Biochemist: A phenylalanine on a beta strand is the only aromatic residue in the site on our target, a polymer-forming cytoskeletal protein from Tahibacter.

The target sequence is: MFNSKKSPAQEPLGSPTVIARGTTIRGDLTFSGAMFLEGRIEGTVRAEGDDASFTQTSQGVVHGEIQAPSIVLNGEVHGDVHASERLQLGEGARVEGNIFYKVLQMDAGARVNGKMVHQTEAPKRLTAPGVNTSAAAAEPA

The starting nanobody is: EVQLVESGGGLVQAGESLRLSCAASGSTTILAWVGWYRQPPGKQREGVAAIFLGGTTKYAESVKGRFAISKANAKNTVYLQMNSLRPEDTAVYYCKVLTTSGLYWGQGTQVTVSS

Predicted structure:
């Protein structure tokens, strides 16, 4: 009697991918679904799918860029953060870089040393080839 | 900190329905991802359904069309509606919750479907 129930239960749902304390990943990382970081990533973290989420504990460290629809940070990030839907910064969050978000929740104690670029209800991106919005977002502040 | 309360399990006949709930409580809680898992007797735990922060849902093939996951954001509660239950749905069902403060498992609730 063979066990035939190996593949399907894992792929469609997936447990959150866990990068445990003590693990370092060097290079670019692509994920779908939920990711939970306690370790260290040196490179770009890019989510695939509109429902993906990236969650970092106070132990987690990222040196590089993070791109995901939903991002929750509670540790160190050295690089830019692109949250296309929601960014939450917990009290332990320390971001050295720019944050891009549609919705921001920032707990007391969170720190951002960089620009905070709100990307809300922008009517459309049809005025000029990438100039207007980028220039506005690049204001010194 | 975050506490999970699962409920709604029990014994039912094949073809009947059950609704499981998983309530997360704590000071400030955002459910970044919630998954329902089950462990059938003598088998490995397997994913059943998931709901993402944006509201999109995903299902295992074996339950697609019969189970529906939903959430009530105001209550930080996720539901699993299980219709047309079959004996092979018998398992301990667990919620797994990803929040701003960590990743938590529920205690599990038994679902038994008699043939």
């Amino acid at each position: 009697m063979f066990n035939s129930k190996k593949s399907p239960a894992q792929e469609p749902l997936g447990s959150p991918t866990v990068i445990a304390r003590g693990t370092t990943i060097r290079g670019d990382l692509t994920f779908s679904g939920a990711m939970f970081l306690e370790g260290r990533i040196e490179g770009t973290v890019r989510a695939e799918g509109d429902d993906a989420s990236f969650t970092q504990t106070s132990q987690g460290v990222v040196h590089g860029e993070i791109q995901a629809p939903s991002i929750v940070l509670n540790g160190e990030v050295h690089g830019d953060v692109h949250a296309s839907e929601r960014l939450q910064l917990g009290e332990g969050a320390r971001v050295e870089g720019n944050i891009f978000y549609k919705v921001l929740q920032m707990d007391a104690g969170a720190r951002v040393n960089g620009k905070m670029v709100h990307q809300t209800e922008a009517p459309k991106r049809l005025t000029a080839p990438g100039v207007n919005t980028s220039a506005a977002a690049a204001e010194p502040a | 900190e975050v506490q999970l309360v699962e409920s709604g399990g029990g014994l039912v006949q094949a073809g009947e329905s059950l609704r499981l709930s998983c309530a997360a409580s704590g000071s400030t809680t955002i459910l970044a991802w919630v998954g329902w898992y089950r462990q059938p007797p003598g088998k490995q735990r397997e994913g059943v359904a998931a709901i993402f922060l944006g509201g999109t849902t995903k299902y295992a093939e074996s339950v697609k069309g019969r189970f529906a996951i939903s959430k009530a954001n105001a209550k930080n509660t996720v539901y699993l509606q299980m219709n047309s239950l079959r004996p092979e749905d018998t398992a301990v069902y667990y919620c797994k919750v990803l929040t701003t403060s960590g990743l938590y498992w529920g205690q599990g609730t038994q679902v038994t479907v008699s043939s």

Numbering runs sequentially along each chain, without an antibody scheme. How do they meet?

Structural biologist: All structures and binding effects here are computed and would need confirming by experiment. In the binder's CDR1, I30 rests on target Q88, and W33 on target P16 and A34. In CDR2, F52, L53 and T56 meet target G33, S70 and D51, respectively. In CDR3, L98 lies against target T55 and that phenylalanine, F36. Each step edits the best design so far, the parent.

Biochemist: Which way does binding move with L53Y+G102Y+L103W?

Structural biologist: Downward, by prediction. In the parent, L53 meets target S70, while in CDR3 L103 grazes target P16 and G102 has no lasting contact. The added rings may be too bulky, but the variant cannot be placed reliably enough to tell.

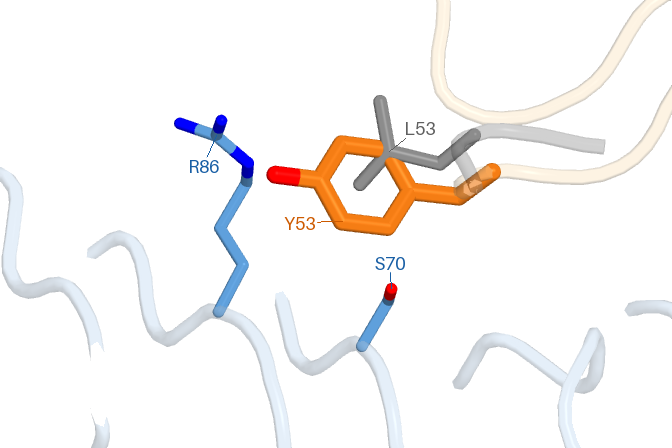
L53Y is laid onto the parent's pose near target S70 and R86, with the old side chain gray, the new orange and target residues blue. Each close-up shows one of several predicted models, with close polar atoms joined by dashes; the text counts only contacts that most of the models share.

Biochemist: Is I30N+F52A+T56R an improvement over the parent?

Structural biologist: No, predicted binding falls. The edits remove hydrophobic side chains from target Q88 and G33. Arginine might pair with target D51, but no dependable pose emerges to show it.

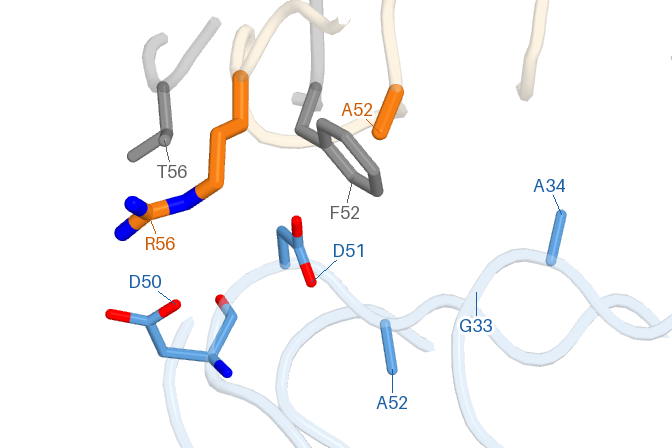
T56R and F52A are shown with target G33, A34 and D51.

Biochemist: What is the net effect of F52H+G102R?

Structural biologist: A predicted loss in binding. A smaller, more polar ring may cover target G33 less well, and arginine replaces a flexible CDR3 glycine. With the variant's placement uncertain, either could be responsible.

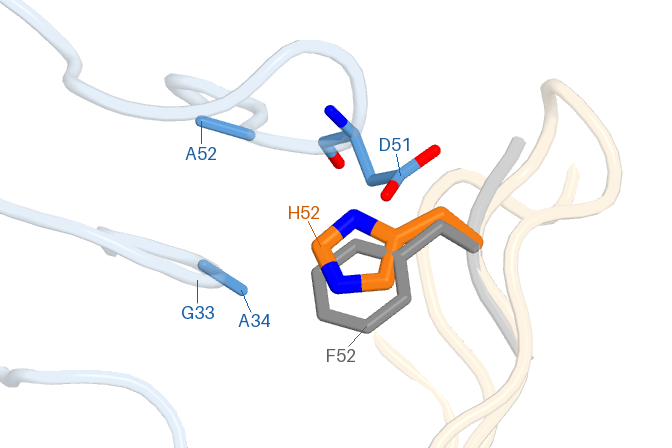
F52H is laid onto the parent's pose near target G33, A34 and D51.

Biochemist: Would you expect W33L+A50V+F52W to bind less well than the parent?

Structural biologist: Yes, weaker binding is expected. Leucine gives up the broad ring covering target P16 and A34, while CDR2 gains bulk near target L13 and G33. Lost packing or crowding is plausible, though the new contacts are unresolved.

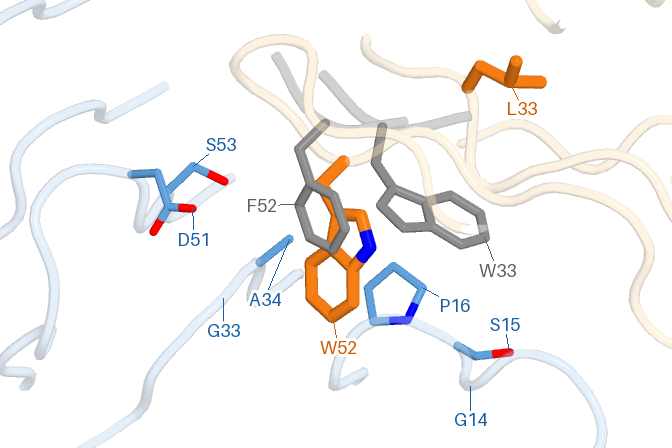
F52W and W33L appear with target P16, G33, A34 and D51.

Biochemist: Is binding worse or better with L53N+G102Q+L103V?

Structural biologist: Worse, as modelled, and without a trustworthy pose. The leucine against target S70 turns polar, the one near target P16 shortens, and the glycine gains a side chain. Reduced hydrophobic contact may contribute.

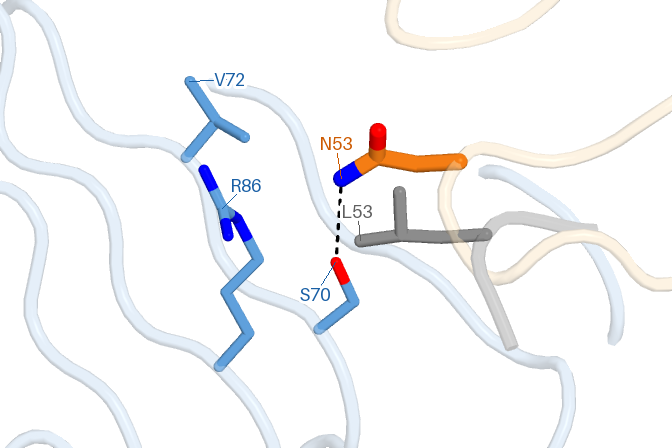
L53N is shown beside target S70, V72 and R86.

Biochemist: In which direction does F52L+G102F+L103F shift binding?

Structural biologist: The predicted shift is downward. CDR2 loses its ring against target G33, and new rings in CDR3 apparently fail to compensate. Where they would sit is unclear.

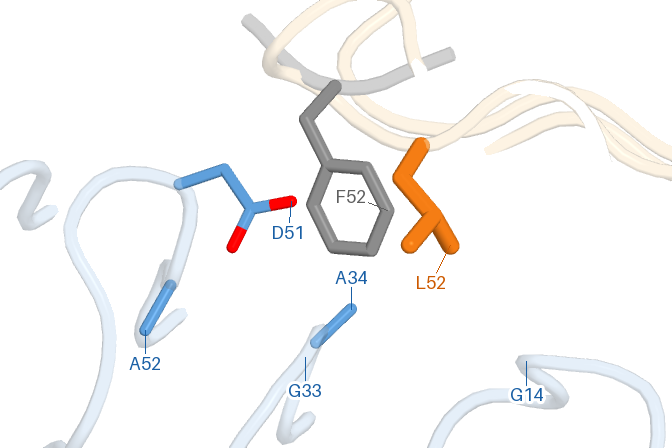
F52L appears with target G14, G33 and D51.

Biochemist: Does A32P+L98F improve on the parent?

Structural biologist: No, predicted binding is on par. In CDR1, proline settles against target T55, which alanine only brushed. F98 keeps target F36 and reaches P16 and V18, but leaves T55. These changes may offset one another, and the starting design remains the parent.

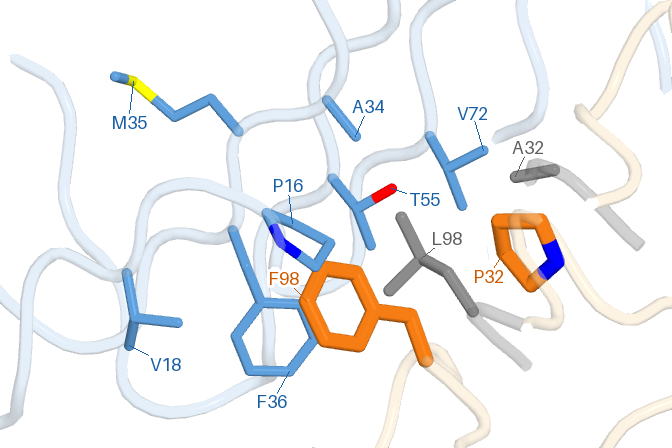
L98F and A32P are shown with target P16, V18, F36 and T55.

Biochemist: What does A32F+G102K do on balance?

Structural biologist: It gives a net loss in computed binding. Binder A32 lies close to target S53 and T55, where a phenyl ring may not fit, though no firm pose confirms that. Lysine could equally disturb CDR3.

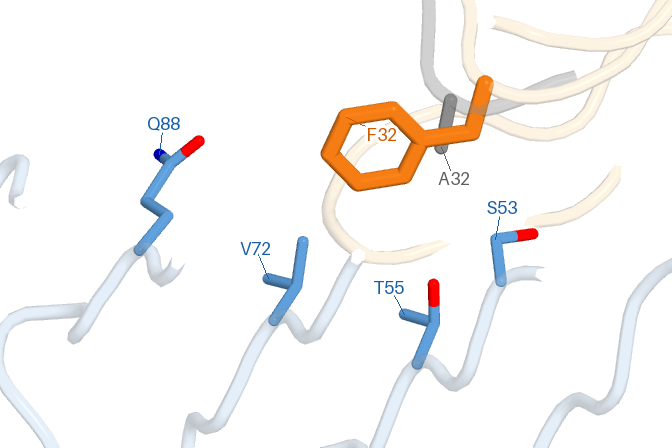
A32F appears beside target S53, T55 and V72.

Biochemist: Should we anticipate weaker binding from L53I+K58R+T100L?

Structural biologist: No, better binding is anticipated, and this becomes the parent. In CDR2, K58 only skimmed target L13 and D51; arginine lies against target P12 and L13 and forms a salt bridge with D51. Its long side chain and flat, charged tip suit both jobs. In CDR3, leucine firms up a faint contact with hydrophobic target V72, whereas I53 touches S70 more lightly than leucine did. Binder W33 also gains a hydrogen bond to the target G14 backbone and contact with S15, and binder A50 closes on target L13. No single edit can take the credit.

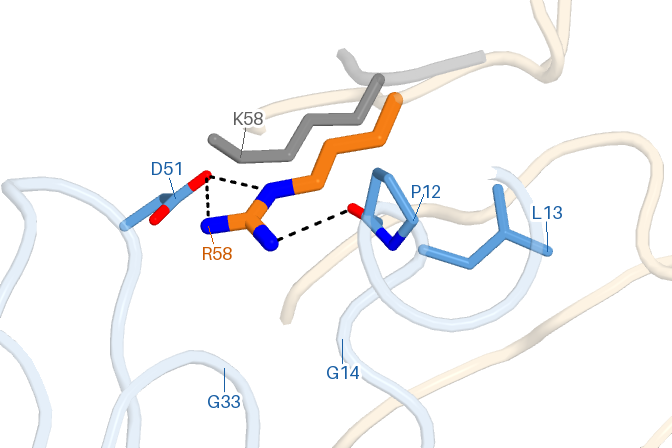
K58R is shown with target P12, L13 and D51.

Biochemist: Does F52L+L100T make binding worse or better?

Structural biologist: Worse, in the prediction. The parent's F52 spans target G14, G33 and D51, whereas leucine merely grazes A34. Binder W33 also loses its hydrogen bond to target G14. The restored T100 meets target N74, and its backbone hydrogen-bonds to that residue and to the target S58 backbone. Those gains apparently cannot offset the losses.

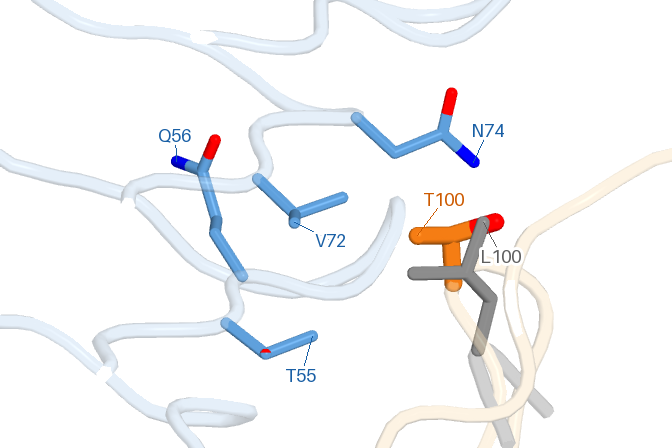
L100T appears with target T55, V72 and N74.

Biochemist: Which way does A50G+I53L+R58N take binding?

Structural biologist: Sharply downward, by prediction, with no reliable pose. Position 53 reverts to leucine, glycine removes the methyl against target L13, and asparagine lacks the charge for a salt bridge with target D51. Stripping the contacts with L13 and D51 together is a likely cause.

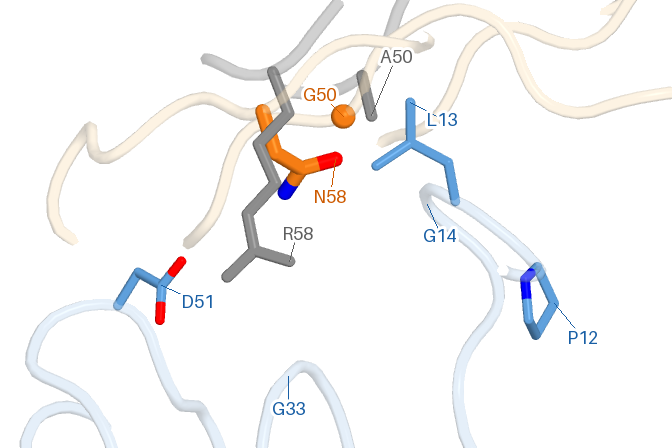
R58N and A50G are shown with target P12, L13 and D51.

Biochemist: Is F52L+I53L+L100S an improvement?

Structural biologist: No, predicted binding is far worse. Alongside the reversion at 53, the binder loses its ring over target G33 and its leucine against target V72. Thinning both patches may be too costly, although the new arrangement is uncertain.

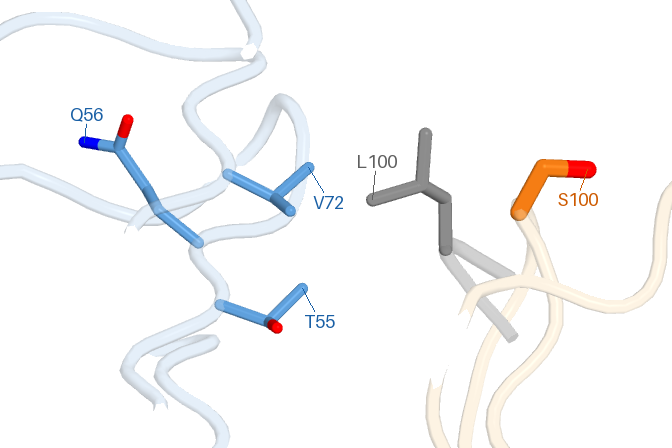
L100S appears beside target T55, Q56 and V72.

Biochemist: What is the net result of F52L+G102Y?

Structural biologist: A large predicted loss in binding, without a settled pose. The F52 ring goes, and tyrosine replaces a glycine that just reaches target F36. F52L fares less badly when paired with L100T, so bulk at binder position 102 may add its own penalty.

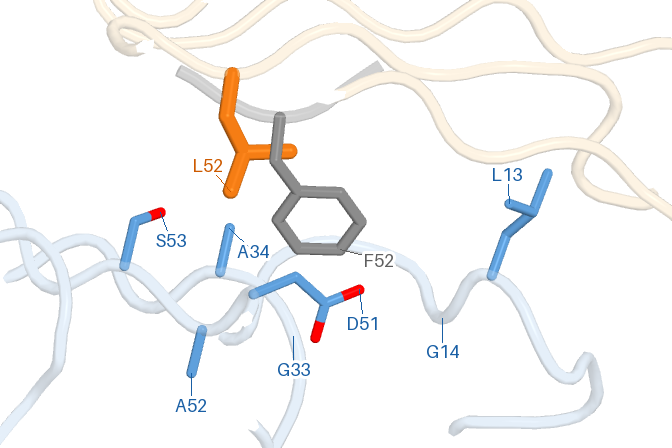
F52L is shown among target G14, G33, A34 and D51.

Biochemist: Would A32S+T99N+S101Y be expected to bind less well?

Structural biologist: No, it is expected to bind better, and these edits carry forward. Serine turns a glancing contact with target T55 into a hydrogen bond, adding a hydroxyl with little bulk. In CDR3, position 99 trades a faint touch on target F36 for one on T55, and Y101 brushes target T57, N74 and E91, where serine had no stable partner. The hydrogen bond is the clearest explanation, but it is not tested alone.

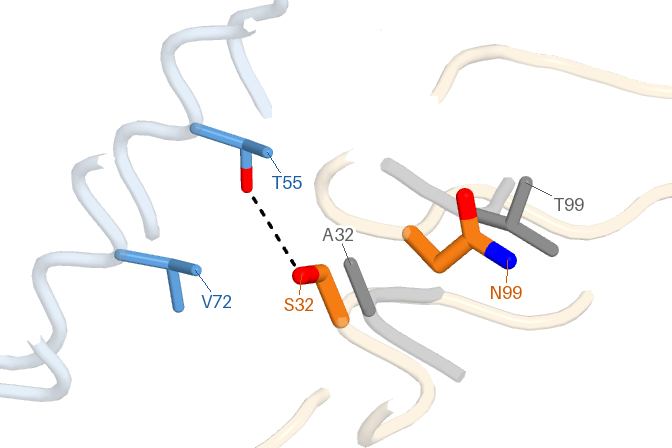
A32S and T99N appear with target T55 and V72.

Biochemist: Is binding better or worse with I53L+G54S?

Structural biologist: Worse, as computed. Leucine keeps the contact I53 now makes with target S70 and adds R86. Beside it in CDR2, serine, like glycine, finds no lasting partner. The contacts do not explain the decline.

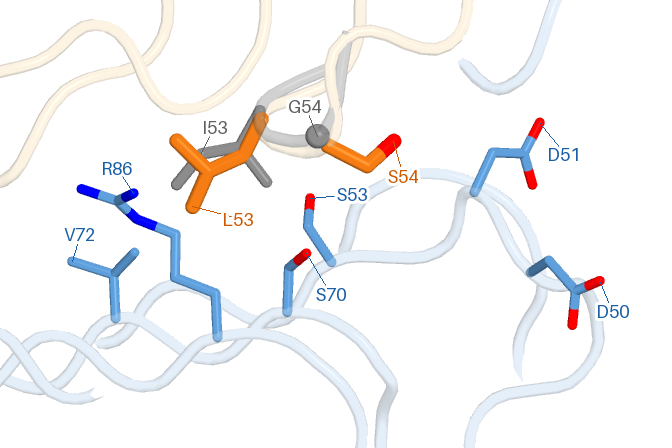
I53L and G54S are shown with target D51, S70 and R86.

Biochemist: In which direction does binding move with V34A+G54I?

Structural biologist: Upward, by prediction, so both edits stay. Isoleucine lies against target D50 and D51, which glycine did not steadily engage, and binder I53 gains packing against target S53. Isoleucine cannot pair with those charges, so any benefit presumably comes from shape. Binder position 34, in CDR1, has no persistent target contact before or after, but could act indirectly.

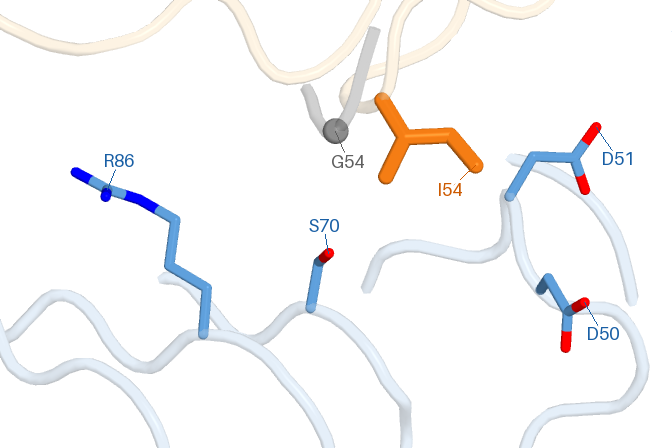
G54I appears beside target D50 and D51.

Biochemist: Which design comes out best overall?

Structural biologist: The one carrying A32S+V34A+L53I+G54I+K58R+T99N+T100L+S101Y. It is predicted to bind far better than the start, with moderate confidence in its interface.

Its sequence is: EVQLVESGGGLVQAGESLRLSCAASGSTTILSWAGWYRQPPGKQREGVAAIFIIGTTRYAESVKGRFAISKANAKNTVYLQMNSLRPEDTAVYYCKVLNLYGLYWGQGTQVTVSS

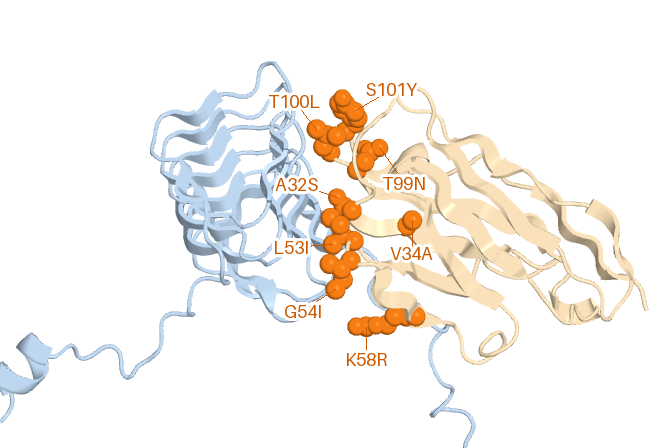
The final complex shows the target in pale blue and the binder in pale orange, with side chains that differ from the start as orange spheres.

Biochemist: So what does this target want from a binder?

Structural biologist: The predictions favor aromatic rings against its glycine-containing loops: binder W33 over target S15, P16 and A34, hydrogen-bonded to the G14 backbone, and binder F52 over target G14, G33 and D51. They favor surrounding target D51 with a salt bridge from binder R58 and packing from I54 and T56. Binder S32 and framework Y37 supply hydrogen bonds to target T55 and S15, respectively.

Aliphatic side chains cover the rest. Binder L98 and L103 meet target F36, binder I53 meets target S53 and S70, binder I30 meets target R86 and Q88, and binder L100 ends up against target N74.

The predictions argue against replacing binder F52 or G102, shrinking W33 or R58, or returning I53 to leucine. Every variant doing so fares worse, although each carries other edits too, so these cautions remain inferences.